Mutations in a minibinder against a CheW-like domain

The target is a CheW-like domain-containing protein from the Solemya velum gill symbiont.

Target sequence: MQLAAQENPLFQVEVESRREAFVGFSLCGTDYLAPLASVPEIIRIPENFVPVPGVKKWMAGLANVRGALLPLVDFQQFLCQQSVHLSSAARVLVIDHADLRTGLIVPMAHGLIYLDSMEQLTGEGESIRAEERDWKLLDMEWLVTNQDFRQAAT

Starting binder sequence: MSPEKQEEQKKFLLRFLKLILEMPSEEAALRLLEEYKEEIRDFFPEEENFESAIRIIRRVIRQYFRAQ

Here is the predicted structure of the unmutated complex.
């Protein structure tokens, strides 16, 4: 039975809200979201992590992740010049965006946050309110085209 | 990978990166990388992962020596 489509399709279809999943994480005193499609994996700091001396402060080192060598970036140092304290809460966000694959070390990750298109629109330039928190959407295109970031991540 | 293998790889990478970055030039560091390719391959036996590891180490070398 087509109950709603006959009267006003836009209201009756109930625009199946395309809720998109985001990864929530915190650094620099701010809660951030990154698109899940850009963050296929979140892991603990690998035990085989090797620091790399004498380069940019946010180039933290290298790790073997499932058989592949991955550069790891201290993302808090990159964004606000504060090194991540490597506690048990720290995580690596494995980034895979625009053919760039790297690990971002963050002091805390919050799991998945789901937003609809209205929430995403109101968040441009401002905080997005979801799950009783204010979030800032990470601009992935800005990040992967930032020259300082690319020097550590590629 | 077993804990013993992970520790072995970590020790190798620490020693190797120290040796590479103590070389007198980017060119000398790259030649040393070529000499160690077989040992590196032992830790990255999948060809795609080996090639990626070499590319990443070469980039670390380039960044280090060009910042001097």
């Amino acid at each position: 039975m087509q109950l709603a489509a006959q009267e006003n399709p836009l209201f009756q279809v109930e625009v199946e809200s395309r809720r998109e999943a985001f990864v929530g994480f915190s650094l620099c005193g701010t809660d951030y979201l990154a698109p899940l499609a850009s963050v296929p994996e979140i892991i603990r700091i690998p035990e085989n992590f090797v620091p790399v001396p004498g380069v940019k402060k946010w180039m933290a080192g290298l790790a073997n992740v499932r058989g592949a060598l991955l550069p790891l970036v201290d993302f808090q140092q990159f964004l606000c010049q504060q090194s991540v304290h490597l506690s048990s809460a720290a995580r690596v966000l494995v980034i895979d965006h625009a053919d760039l694959r790297t690990g971002l070390i963050v002091p805390m990750a919050h799991g998945l946050i789901y937003l609809d298109s209205m929430e995403q629109l109101t968040g441009e330039g401002e905080s997005i309110r979801a799950e009783e928190r204010d979030w800032k959407l990470l601009d992935m295109e800005w990040l992967v085209t930032n020259q300082d970031f690319r020097q550590a991540a590629t | 990978m077993s804990p013993e293998k992970q520790e072995e790889q970590k020790k190798f990478l620490l020693r190797f990166l120290k040796l590479i970055l103590e070389m007198p030039s980017e060119e000398a560091a790259l030649r040393l990388l070529e000499e160690y390719k077989e040992e590196i391959r032992d830790f990255f036996p999948e060809e795609e992962n080996f090639e990626s590891a070499i590319r990443i180490i070469r980039r670390v070398i380039r960044q280090y020596f060009r910042a001097q």

All structures and binding effects here are computational predictions, not experimental measurements.

The first binder mutant is Glu38Lys+Ala53Phe. Glu38, in helix 2, makes no lasting target contact, while Ala53, in helix 3, rests against target Leu69. Relative to the starting design, the pair is predicted to disfavor complex formation and is dropped. Phe53 still meets that leucine, but binder Tyr64 loses target Val55. The ring may be too bulky, though the charge reversal could also contribute.

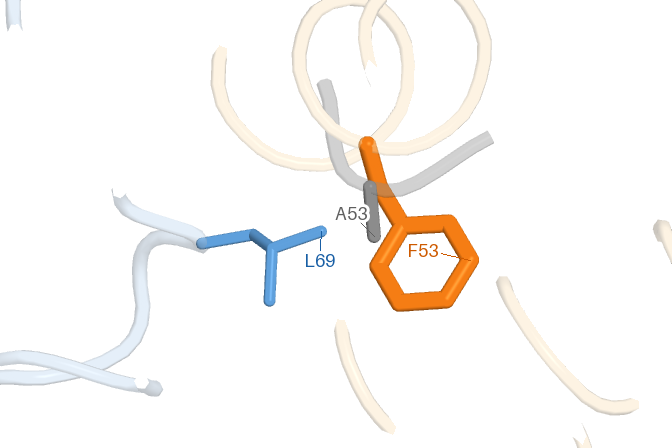
Ala53Phe beside target Leu69, with the old side chain gray, the new one orange and the target blue. The close-ups each come from a single predicted structure, whose polar contacts are dashed; the description keeps to bonds found in a majority of the models.

Gln63Arg changes a helix 3 glutamine that lies against target Gln151 and hydrogen-bonds to its backbone. The mutant is predicted to bind more tightly and becomes the best design so far. Arg63 bonds to the backbones of target Arg150, Gln151 and Thr154, and to the Thr154 side chain. Its reach and multiple hydrogen-bond donors probably outweigh the accompanying losses: binder Arg59 no longer bonds to target Thr154, and binder Tyr64 leaves target Val55.

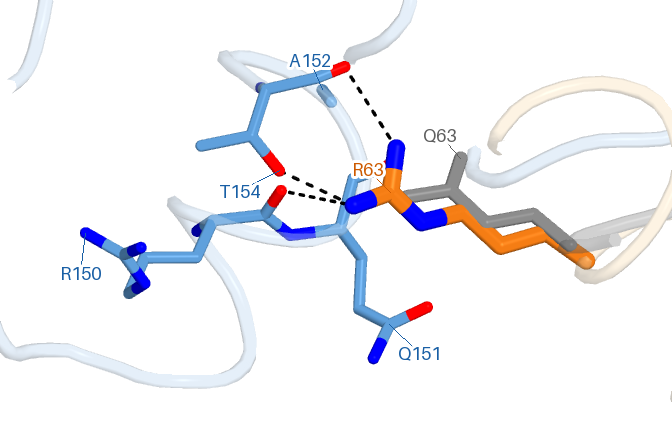
Gln63Arg with target Arg150, Gln151, Ala152 and Thr154.

Phe44Thr replaces a binder loop residue that covers target Ala68 and Leu69. With threonine swapped in, the modelled binder ends up weaker. Thr44 only grazes target Asn64 and Gly67, and is probably too small and polar to cover the patch.

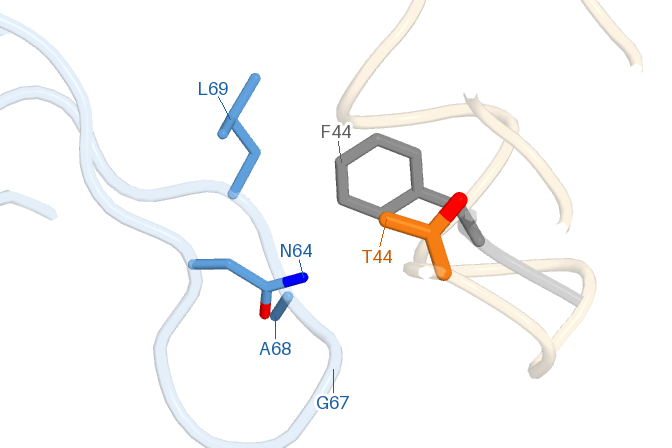
Phe44Thr with target Asn64, Gly67, Ala68 and Leu69.

Tyr64Phe removes the hydroxyl from a helix 3 ring lying against target Gly54. Predicted engagement remains about steady, and tyrosine stays. Phenylalanine keeps the same contact, suggesting that the hydroxyl adds little.

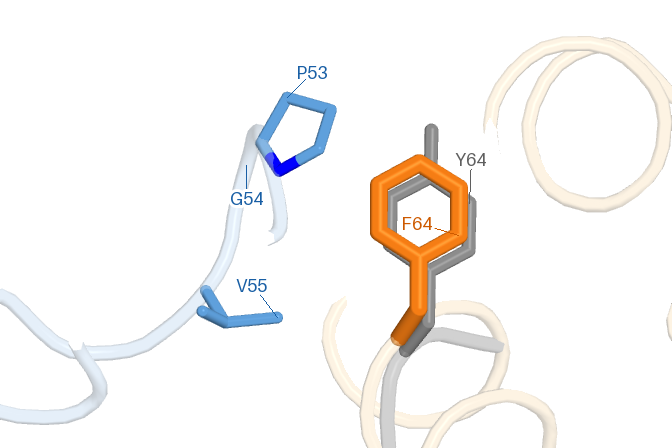
Tyr64Phe with target Pro53, Gly54 and Val55.

Gln9Asn shortens a helix 1 side chain that touches and hydrogen-bonds to target Asn64. It is expected to leave the complex essentially unchanged and is not kept. Asn9 hardly reaches its partner, but binder Phe44 picks up target Asn64 and Gly67, which may compensate.

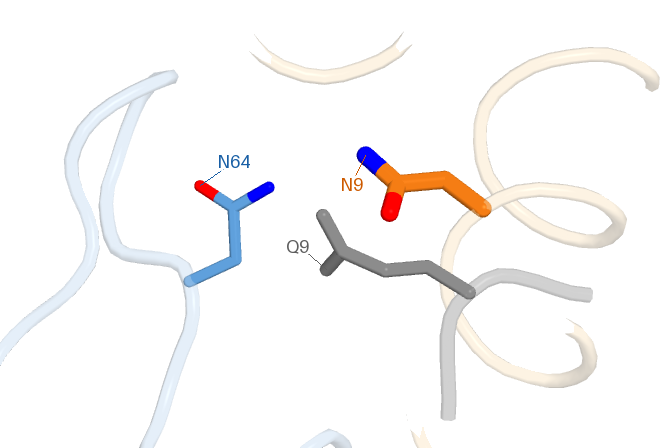
Gln9Asn with target Asn64.

Ile57Val+Arg59Pro alters helix 3 residues that contact target Leu69 and Thr154, respectively. Relative to the best design so far, the pair is predicted to strongly disfavor complex formation. The binder cannot be placed reliably, so there are no new contacts to read. Proline, lacking a backbone NH, plausibly disrupts the helix, but its effect cannot be separated from the valine's.

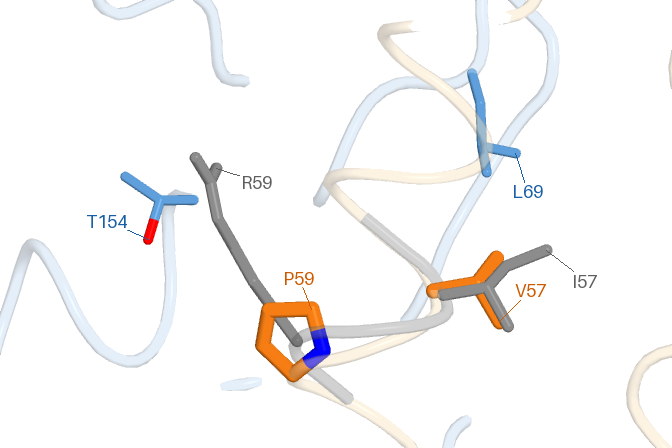
Ile57Val+Arg59Pro with target Leu69 and Thr154.

Arg62Lys changes a helix 3 residue with no persistent target partner. The mutant is computed to bind much like the best design so far, and arginine stays. Lysine keeps the charge and likewise stays off the target, which probably explains the tolerance. Binder Phe44 gains contact with target Asn64, to no evident benefit.

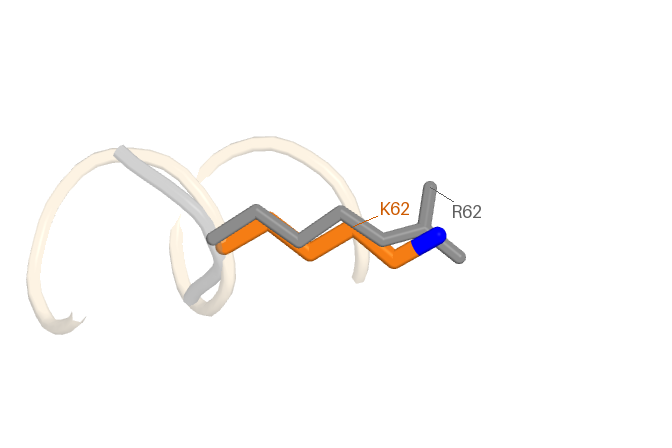
Arg62Lys, with no target residue near enough to draw.

In Lys10Asn+Ala53Met, the original helix 1 lysine lies against target Asn48 and the alanine against target Leu69. Make both swaps and the binder ends up far weaker in the prediction, with no dependable placement on the target. Methionine may crowd the interface, the shorter asparagine may lose the lysine's contact, or both.

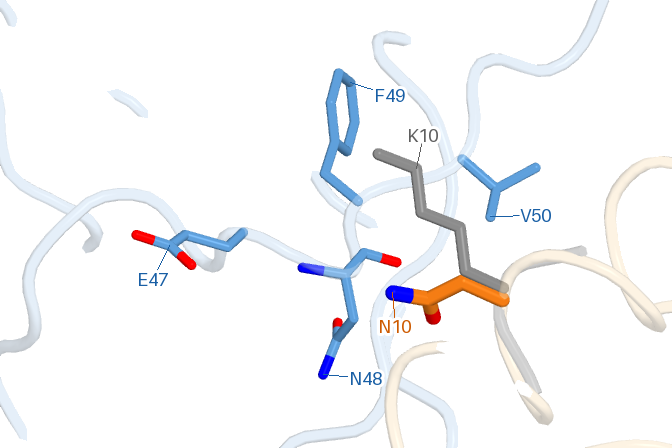
Lys10Asn, superimposed on the earlier design's pose, with target Glu47, Asn48, Phe49 and Val50.

Leu21Glu+Ala29Gly changes a helix 1 leucine touching target Pro53 and a helix 2 alanine with no stable target contact. Predicted engagement intensifies greatly, and both mutations are carried forward. Glu21 still touches the proline, and Gly29 stays off the target. Binder Leu17 now reaches target Val52 and Pro53, and binder Phe44 adds target Gly67. The helices may settle more snugly, but the mutated residues' own contacts do not explain the gain, and neither can take the credit alone.

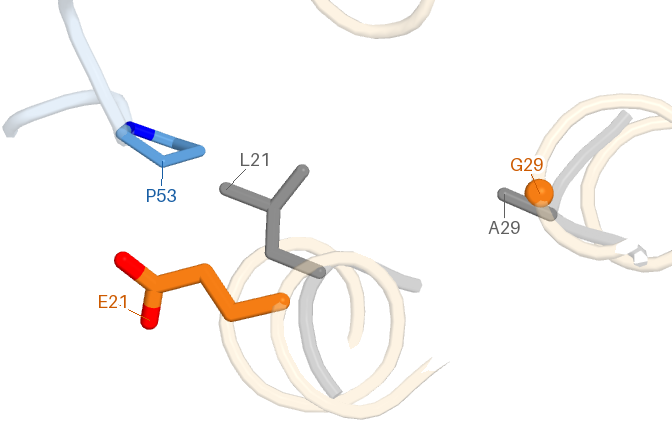
Leu21Glu+Ala29Gly with target Pro53.

Phe44Glu puts a carboxylate where the ring spans target Gly67, Ala68 and Leu69. It is expected to weaken the complex. Glu44 merely brushes these residues and target Asn64, probably because a charge suits this nonpolar patch poorly. Binder Asn49 and Arg63 also lose some contacts, although binder Met1 and Arg59 gain others.

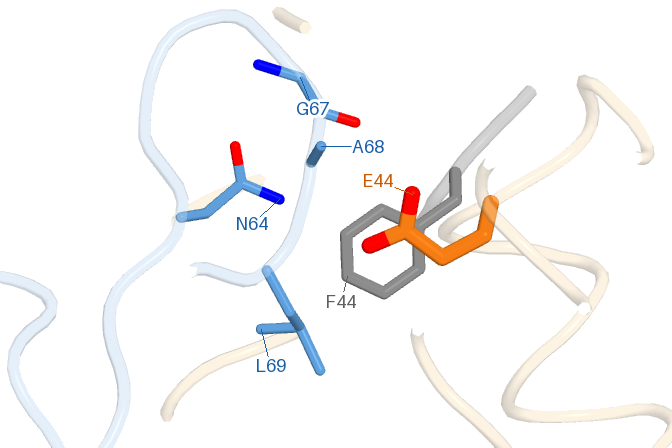
Phe44Glu with target Asn64, Gly67, Ala68 and Leu69.

Leu17Phe enlarges the helix 1 residue sitting on target Val52 and Pro53. Relative to the best design so far, it seems in the model to favor complex formation, and it is kept. Phe17 holds both contacts and extends to target Leu62, which binder Ile56 now touches too. The ring probably fills out a hydrophobic cluster joining helices 1 and 3 to the target.

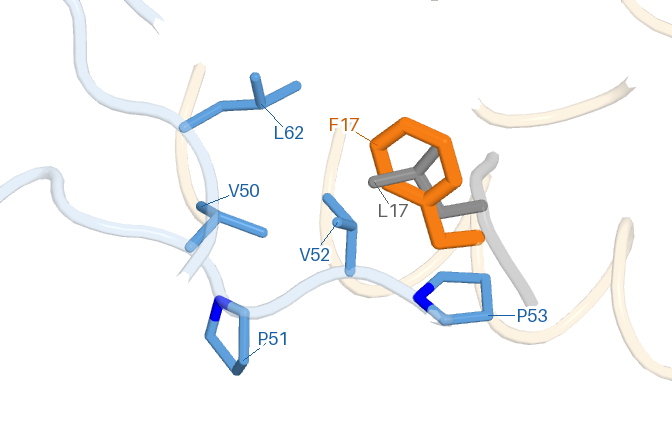
Leu17Phe with target Val50, Pro51, Val52, Pro53 and Leu62.

Phe44Arg places a positive charge at the loop position covering target Gly67, Ala68 and Leu69. This mutant is predicted to bind far more loosely. Arg44 still touches the leucine and hydrogen-bonds to target Asn64 and the Gly67 backbone. However, binder Gln9 loses its bond to target Asn64, and binder Ile56 leaves target Leu69. The new polar bonds apparently cannot repay the lost packing.

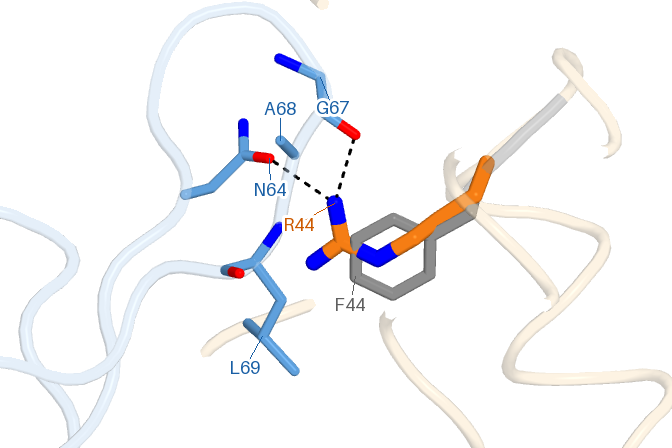
Phe44Arg with target Asn64, Gly67, Ala68 and Leu69.

Gln9Leu+Phe44Leu replaces both the amide bonded to target Asn64 and the ring over target Gly67, Ala68 and Leu69. With both leucines in, the modelled binder ends up weaker. Leu9 touches the asparagine without a hydrogen bond, and Leu44 retains only target Leu69, which binder Ile56 loses. Hydrophobicity alone may not replace a broad ring, though either mutation could be responsible.

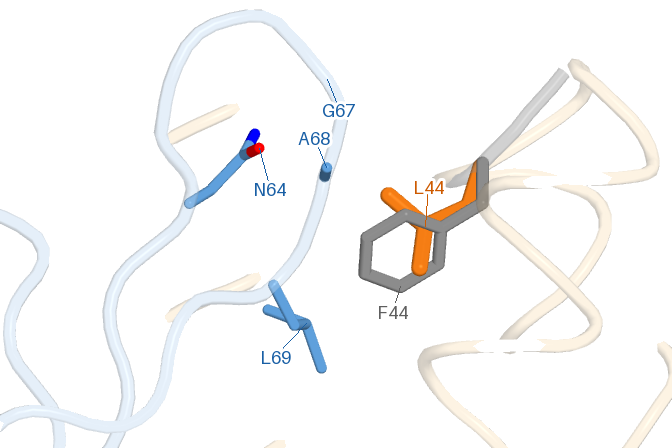
Phe44Leu with target Asn64, Gly67, Ala68 and Leu69.

Ala53Val+Arg59Ala changes helix 3 residues resting on target Leu69 and Thr154, respectively. Predicted engagement fades sharply. Val53 keeps its contact, while Ala59 scarcely reaches the threonine. Binder Ile57 loses target Leu69, and binder Phe44 loses target Ala68. The branched valine may wedge its neighbors away, but trimming the arginine could matter too.

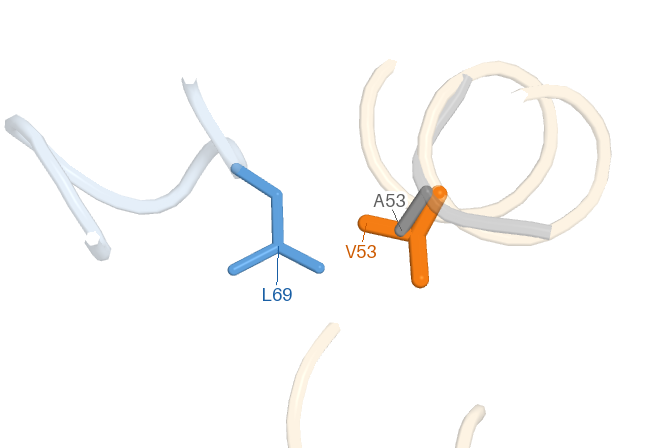
Ala53Val with target Leu69.

Arg63His replaces the side chain that hydrogen-bonds to target Arg150, Gln151 and Thr154. It is expected to weaken the complex. His63 makes only glancing contact with target Gly54, Val55 and Gln151, and seems too short to rebuild those bonds.

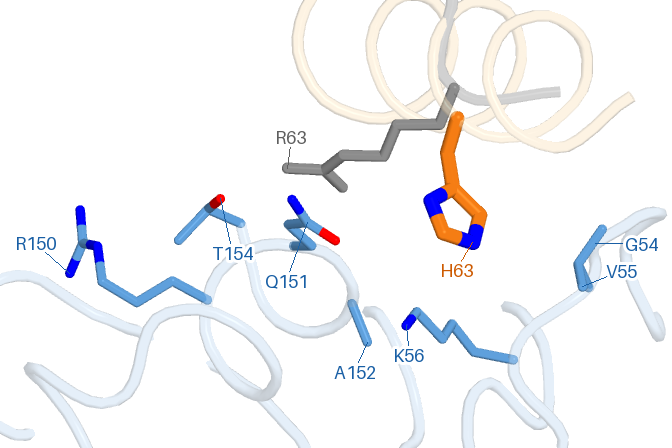
Arg63His with nearby target residues, including Gly54, Val55, Arg150, Gln151 and Thr154.

Ala53Lys+Arg63Lys changes the alanine on target Leu69 and the arginine bonded to target Arg150, Gln151 and Thr154. Relative to the best design so far, the pair is computed to strongly disfavor complex formation. Lys53 keeps the leucine contact and bonds to the target Gly67 backbone, while Lys63 retains only the bond to the target Gln151 backbone. The binder shifts, and its Gln9, Leu14 and Phe44 each lose packing. Crowding and a sparser hydrogen-bond network are both plausible causes.

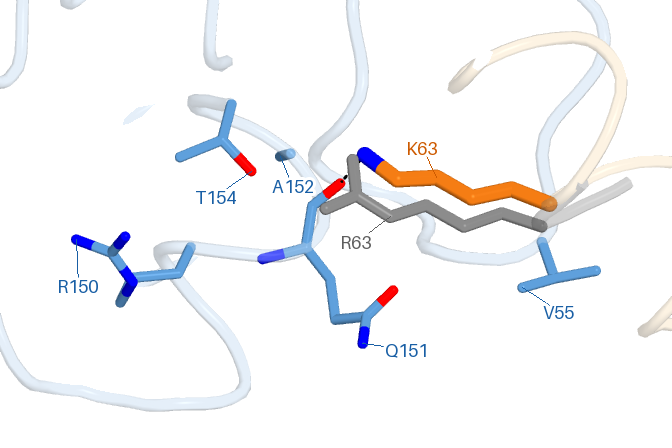
Arg63Lys with target Val55, Arg150, Gln151, Ala152 and Thr154.

Ile56Lys+Arg63Gly replaces a helix 3 isoleucine nestled against target Leu62, Leu69 and Pro71, along with the arginine holding the target's C-terminal end. The mutant is predicted to bind more loosely. Lys56 keeps target Leu69 and Pro71 but loses Leu62, and Gly63 makes no lasting contact, although binder Arg59 regains a bond to target Thr154. The cost could come from charge in a hydrophobic cluster, from the missing arginine bonds, or from both.

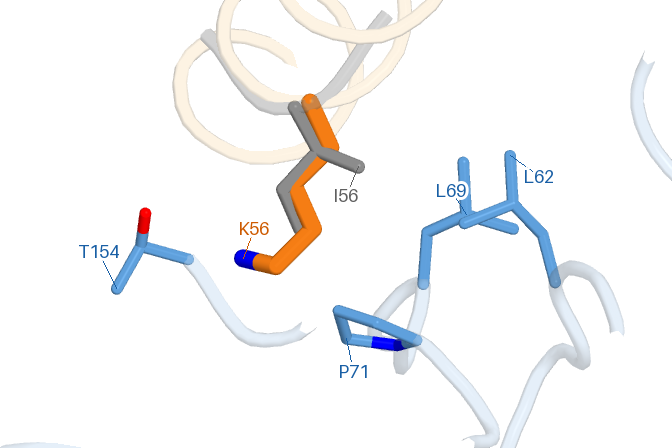
Ile56Lys with target Leu62, Leu69, Pro71 and Thr154.

The best design overall carries Leu17Phe+Leu21Glu+Ala29Gly+Gln63Arg. It is predicted to bind far better than the starting design, and its interface is modelled with confidence.

Final binder sequence: MSPEKQEEQKKFLLRFFKLIEEMPSEEAGLRLLEEYKEEIRDFFPEEENFESAIRIIRRVIRRYFRAQ

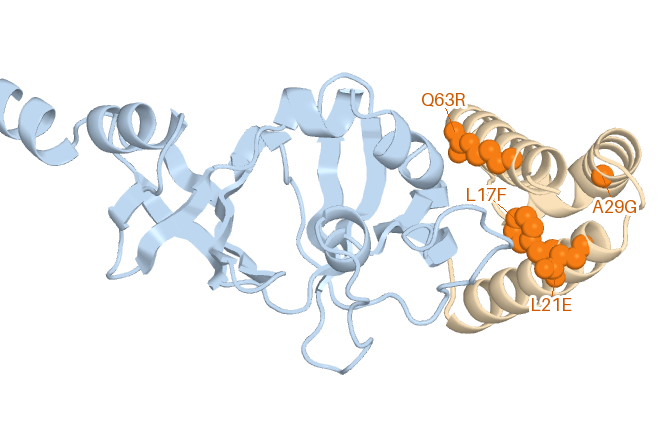
The final complex, with the target pale blue, the binder pale orange and side chains that differ from the start as orange spheres.

The predictions favor a binder that covers target Val50, Val52, Pro53, Leu62, Leu69 and Pro71 with a hydrophobic face, here built from binder Leu13, Leu14, Phe17, Phe44, Ala53, Ile56, Ile57 and Val60. Phenylalanine is the preferred residue among those tried at binder positions 17 and 44. At the edge, binder position 63 favors arginine, which can hydrogen-bond along the target's C-terminal backbone. Binder Glu21 and Gly29 are favored as a pair, and positions 9, 62 and 64 tolerate conservative changes.

The predictions argue against small polar or charged residues at binder position 44, and against giving up Arg63. They also suggest keeping binder position 53 small, position 56 nonpolar and helix 3 free of proline, though those lessons rest on double mutants alone.